Scientist: The nanobody covers a patch of strands and loops on its target, a dCMP deaminase family protein.

The target is: MRSKDPQTQVGSVIVDENHRIVSLGYNGMPRGIDDDNLPWGHGEGLDSKYLYVCHAEFNAVLNVRSGASIEGCTIYSTLFPCNECAKAIIQSGIKEVVYDSDKYADSITTIASKRLFDLAGVKYRQYKGRRPYIQYK

The starting binder is: EVQLVESGGGLVQPGGSLRLSCAASGGTSFLDPMGWFRQAPGKEREFVAAIFMGIEATAYADSVKGRFTISADNSKNTAYLQMNSLKPEDTAVYYCAKRNPSGGLDWGQGTLVTVSS

Predicted complex (target, then binder):
């Protein structure tokens, strides 16, 4: 699954205690909606893309196959989860969030996410592992 | 652009082992998977295994679980597929694949694995 938002691409992966991939998510429109039929931009009102796009974390939690459990898993995300995704992460039983960037750290939604995780006992940390050399070309 | 170079294919007897390598040139990202697919003559290409290089999280097709192991060497931007307990049914051209930024997959040229007595 791939996001078609030209301004933002966010990916998430849920991993179990054996380092196996349980689920994947990217930003994208809800299932059955063609991205080309909706505005992709920072328009106002009903034209704002932010009213319609599902975040990668939300999609990763919902993409879990029937019978699979994500209780106790770790979610890796390119951005710190927003407050709505934080609620989904907590409700799913995920115990740890590993993010690459918190570039919106000063936003109220990110601050709320951290508060939710702190209250629920969900750990969060920034990814410090190895990165490939050429990733911006 | 990213180029993928596979190596390690060959002829092996049933029960034997082979190790495939896929070296990527160019960039990869934090959650950018690399993986292996295979295609036997007259059949559709099928998923074998995948790894997210940085976090080393893995996935396997049911047909290879317990026999194949995918791993990474991030210093060389290379993924490896260790294939043990090989069966004649594993005979195929094995293709390395990597997701590109535009949403599709970049493919290597393939390496032939033949399992025969």
């Amino acid at each position: 699954m791939r996001s078609k938002d030209p301004q933002t691409q966010v990916g998430s992966v849920i991993v179990d205690e054996n380092h196996r991939i349980v689920s994947l998510g990217y930003n994208g429109m809800p299932r059955g909606i063609d991205d080309d039929n909706l505005p992709w931009g920072h328009g106002e009102g009903l034209d704002s893309k932010y009213l319609y796009v599902c975040h990668a974390e939300f999609n990763a939690v919902l993409n879990v196959r029937s019978g699979a459990s994500i209780e106790g898993c770790t979610i890796y995300s390119t951005l710190f989860p927003c407050n709505e995704c934080a609620k989904a992460i907590i409700q799913s039983g995920i115990k740890e969030v590993v993010y690459d960037s918190d570039k919106y750290a000063d936003s109220i939604t990110t601050i709320a996410s951290k508060r939710l995780f702190d209250l629920a006992g969900v750990k969060y940390r920034q990814y410090k592992g190895r990165r490939p050399y050429i990733q911006y070309k | 652009e990213v180029q993928l170079v596979e190596s390690g294919g060959g002829l092996v007897q049933p029960g034997g082992s082979l190790r495939l390598s896929c070296a990527a040139s160019g960039g990869t990202s934090f959650l950018d998977p690399m993986g292996w697919f295979r295609q036997a003559p007259g059949k559709e290409r099928e998923f074998v295994a995948a790894i997210f290089m940085g976090i080393e999280a893995t996935a396997y097709a049911d047909s290879v679980k317990g026999r194949f192991t995918i791993s990474a060497d991030n210093s060389k931007n290379t993924a490896y597929l260790q294939m043990n307990s090989l069966k004649p049914e594993d005979t195929a051209v094995y293709y390395c694949a990597k997701r590109n930024p535009s949403g599709g997959l970049d493919w290597g040229q393939g390496t032939l694995v033949t399992v025969s007595s």

What holds them together?

Colleague: The structures and outcomes are all model predictions, so experiments might show something different. The target's strands offer a hydrophobic surface, including V13, V15, L24 and Y76, with I21 and Y127 on neighbouring loops. The binder covers it with F30 and L31 from CDR1, and F52, I55 and A57 from CDR2, numbered sequentially along the chain. Binder T58 forms backbone hydrogen bonds with target H19 and I21.

Scientist: Is it true that I55V binds more poorly than the starting design?

Colleague: Yes, much more poorly, by prediction. The binder's I55 rests against target Y76 and Y127, and with valine no reliable pose emerges. Being one carbon shorter, it may not span both rings.

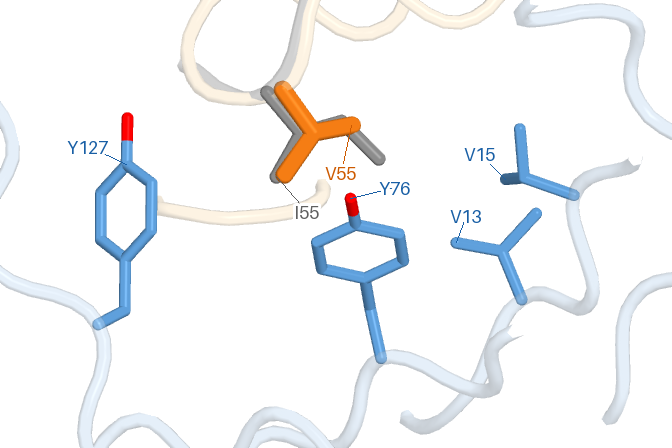
I55V near target Y76 and Y127, with the old side chain gray, the new one orange and target residues blue. In every panel, a dashed line is a polar contact in that particular model; the discussion ignores those that don't recur across predictions.

Scientist: Does G54Q with I55N make a weaker or stronger partner?

Colleague: A far weaker one is predicted. Binder G54 has a backbone hydrogen bond to target Y127, but this design finds no convincing placement. Polar asparagine probably replaces isoleucine poorly against the tyrosines, though either change could be responsible.

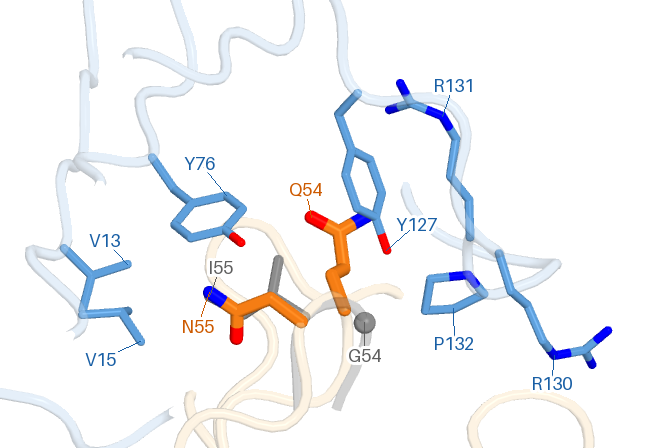
G54Q and I55N, laid onto the earlier design's pose, near target Y76, Y127 and R131.

Scientist: With L31T and N100R, would the binder hold on more firmly?

Colleague: No, less firmly in the model, and its position becomes uncertain. Binder L31 lies against target G11, V13, Y76, S77 and T78, while binder N100 has no lasting contact. Smaller, more polar threonine may fill leucine's space badly, but its effect isn't isolated.

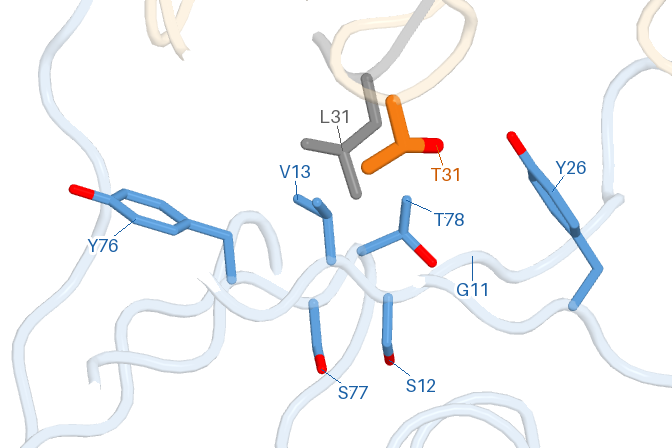
L31T among target G11, V13, Y76 and T78.

Scientist: Am I right that T28N with A50E weakens binding?

Colleague: No, predicted binding is stronger, making this the running best. Binder residue 28 touches target P132 before and after. E50 reaches target I21, where alanine made no steady contact. The binder's F30 also gains target T78, and its T58 adds a hydrogen bond to the target's H19 backbone. Glutamate's length may help, but the changes share the credit.

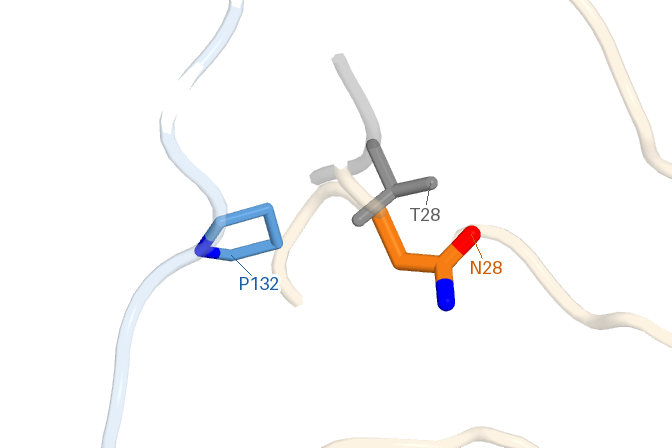
T28N beside target P132.

Scientist: Keeping those changes, is a design with F30R and G103R weaker or stronger?

Colleague: Far weaker, the model suggests, with no dependable pose. The binder's F30 sits among target Y76, T78, D100 and Y127, whereas its G103 has no regular contact. Arginine could in principle pair with the aspartate, but probably cannot replace a flat, nonpolar ring there.

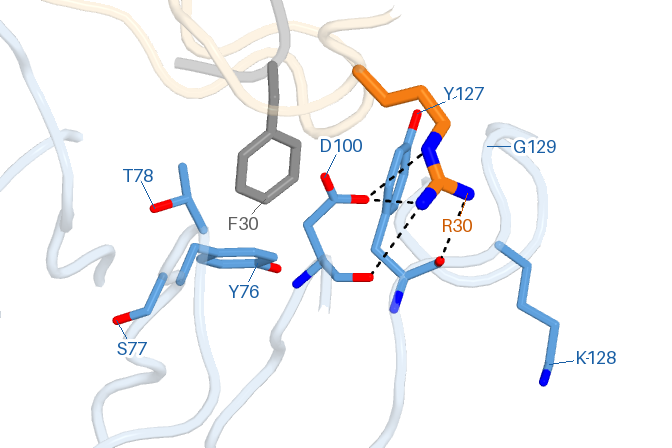
F30R near target Y76, T78, D100 and Y127.

Scientist: Would F30T with P101Y give a firmer hold?

Colleague: No, a much looser one is expected. Threonine removes the same ring, and tyrosine replaces a rigid binder proline whose backbone hydrogen-bonds to target Q9. Either might explain why the binder no longer settles anywhere convincingly.

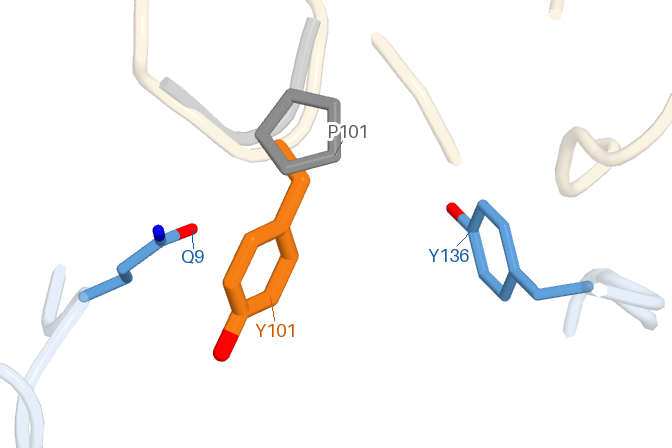
P101Y, laid onto the earlier design's pose, near target Q9 and Y136.

Scientist: Is it true that L31F binds more poorly than the running best?

Colleague: Yes, according to the prediction. Phenylalanine keeps leucine's contacts with target G11, V13 and T78, but trades Y76 for S12. The hydrogen bond from binder T58 to the target's H19 backbone goes, while binder I55 gains one to H19. I infer that the site prefers leucine's shape, since both side chains are hydrophobic.

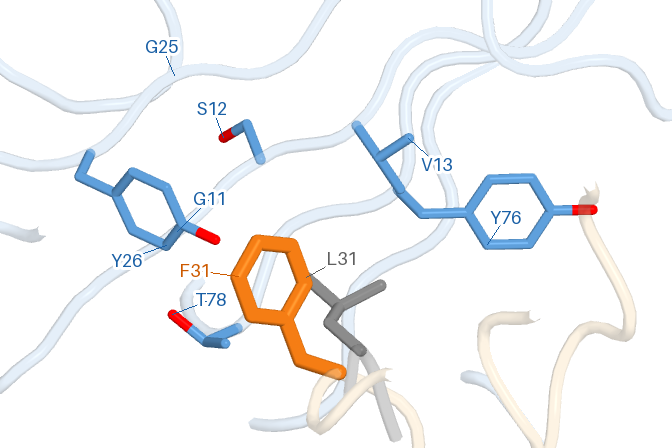
L31F among target G11, S12, V13 and Y76.

Scientist: Is the F30I and E56S design a weaker or stronger partner?

Colleague: Much weaker, as computed, and its placement is unresolved. Binder E56 only grazes target H19, so I suspect the loss of F30. Isoleucine is hydrophobic too, but may not fit beside the target's tyrosines as a ring does.

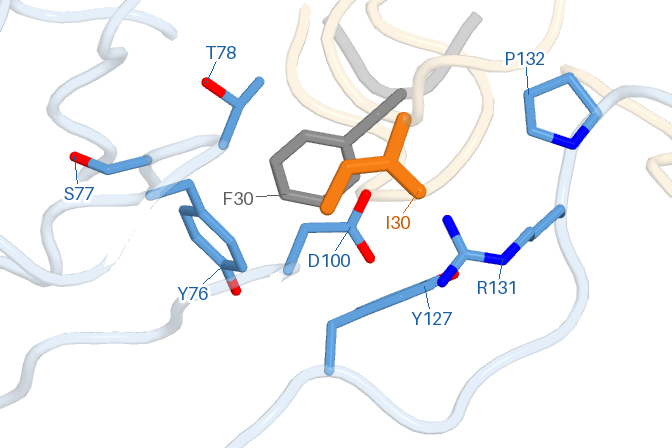
F30I near target Y76, T78, D100 and Y127.

Scientist: Would the binder grip more firmly with S29G and L31V?

Colleague: No, the predicted grip is far weaker, without a trustworthy pose. Binder S29 has no stable contact to lose, though glycine could loosen the loop. Valine may be too short to reach the target's G11, V13, Y76 and T78 as leucine does.

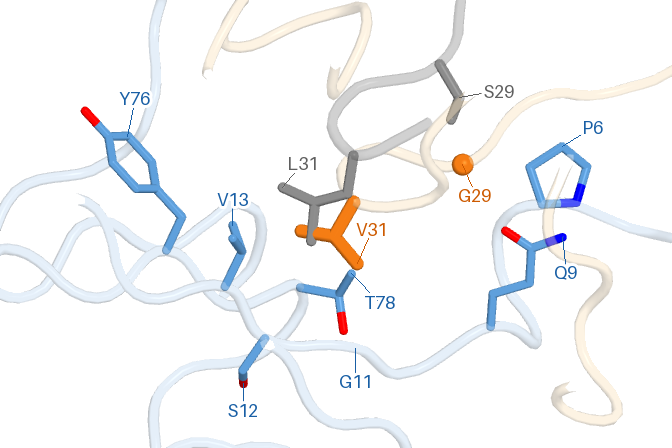
S29G and L31V near target G11, V13, Y76 and T78.

Scientist: Is it fair to say that F30R with A59V binds more poorly?

Colleague: Yes, the model has it far poorer and cannot place it reliably. Valine adds bulk where binder A59 meets target I21. Still, F30R has now fared badly with different partners, which points toward the missing ring.

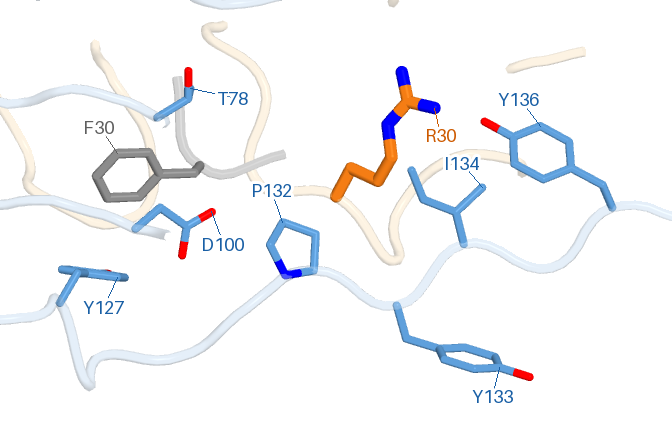
F30R, laid onto the earlier design's pose, near target T78, D100 and Y127.

Scientist: Which way does N28F with A57L go, weaker or stronger?

Colleague: Far weaker by prediction, with no clear binding position. Binder N28 touches target P132, and binder A57 nestles against target V15 and I21. Leucine may crowd that spot next to the backbone pairing of binder T58, although the phenylalanine could also be at fault.

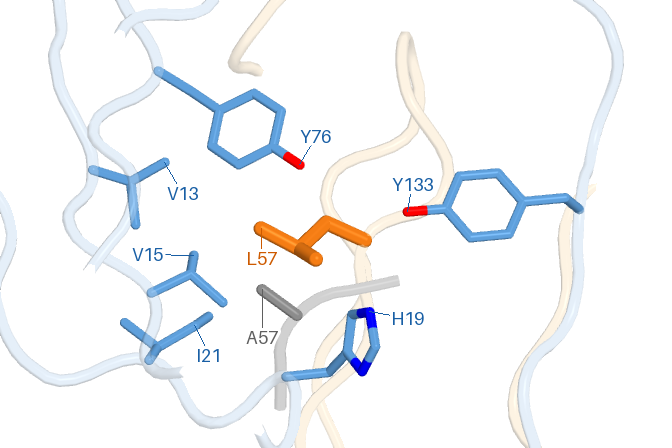
A57L near target V15, H19 and I21.

Scientist: Would S29A with L31Q hold the target more firmly?

Colleague: No, far less firmly in the prediction, and the pose is again uncertain. Alanine replaces a serine without steady contacts. Glutamine brings a polar amide where leucine met target V13 and Y76, probably with too little hydrogen bonding to repay its burial.

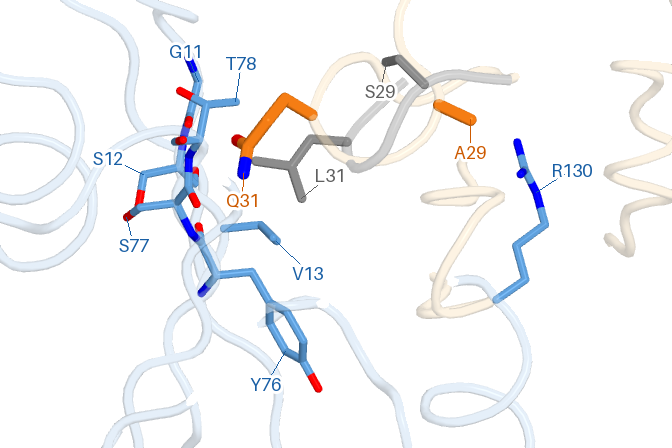
S29A and L31Q near target G11, V13, Y76 and T78.

Scientist: Is it true that I55V weakens binding when made in the T28N and A50E design?

Colleague: Yes, predicted binding falls, though less sharply than in the starting design. This time a pose survives. Valine keeps target Y76 but loses Y127, and binder L31 loses target V13. That supports the idea that isoleucine's extra reach matters.

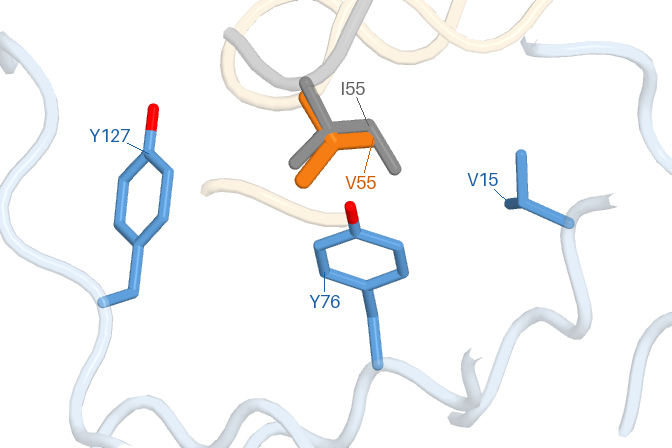
I55V near target V15, Y76 and Y127.

Scientist: Does G54L with G104R make a weaker or stronger partner?

Colleague: Stronger, the model indicates, so this becomes the running best. Leucine retains glycine's backbone hydrogen bond to target Y127 and adds packing against Y127, R131 and P132. Binder residue 104 has no consistent contact before or after. Leucine covering that nonpolar surface is the likelier cause, though it isn't tested alone.

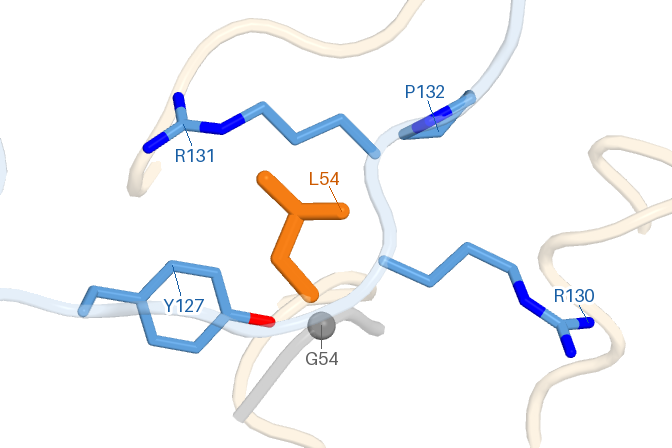
G54L near target Y127, R131 and P132.

Scientist: With P33I added to that, would the binder hold on more firmly?

Colleague: Yes, much more firmly by prediction, and the change is kept. Proline made no steady contact, whereas isoleucine lies against target L24, and the pose shifts. Binder G26 now pairs its backbone with target Q135, and binder S29 meets target R131 and I134. Meanwhile binder L31 gives up target S12 and Y76, and binder F52 gives up L24. Both the hydrophobic contact and a backbone freed from proline may contribute.

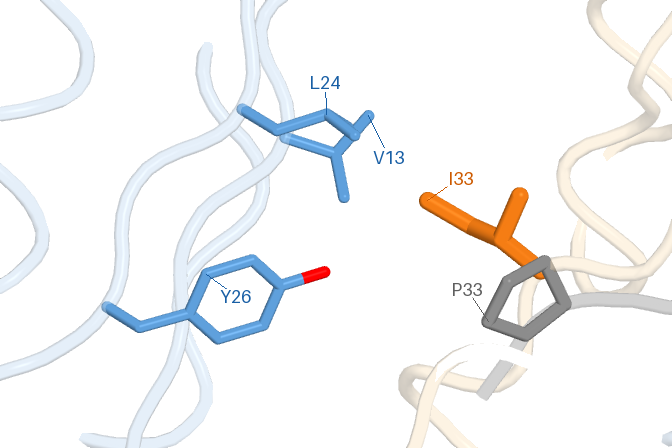
P33I near target V13, L24 and Y26.

Scientist: Which design is best overall?

Colleague: That last one, carrying T28N, P33I, A50E, G54L and G104R. It has a confidently modelled interface and is predicted to bind far better than the start.

Its sequence is: EVQLVESGGGLVQPGGSLRLSCAASGGNSFLDIMGWFRQAPGKEREFVAEIFMLIEATAYADSVKGRFTISADNSKNTAYLQMNSLKPEDTAVYYCAKRNPSGRLDWGQGTLVTVSS

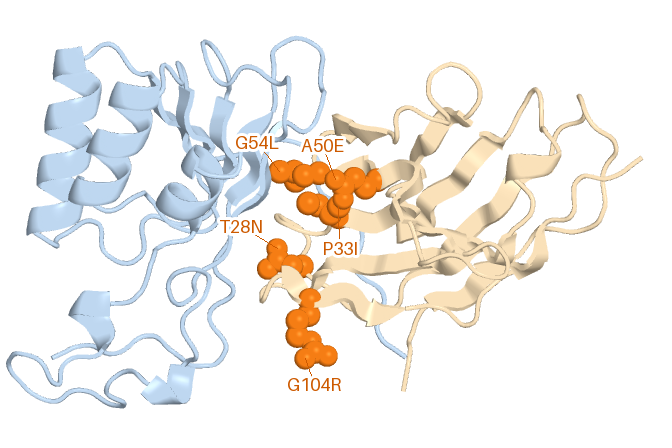
The final complex, with the target pale blue, the binder pale orange and side chains that differ from the start as orange spheres.

Scientist: So what does this target want from a binder?

Colleague: The predictions favor well-fitted hydrophobic side chains. In the binder, that means an aromatic ring at 30 against target Y76 and Y127, leucine at 31 over V13, and isoleucine at 33 on L24. F52, L54 and I55 extend that cover across target V15, I21, Y76 and Y127. Around it, binder G26, T58 and N74 pair with the target's backbone, and binder E50 forms a salt bridge with target R65.

The predictions disfavor shortening binder residue 55 or swapping leucine 31 for a ring. Losing the ring at 30, putting polar groups at 31 or 55, and enlarging 57 or 59 also look risky, though those changes only ever come paired with others.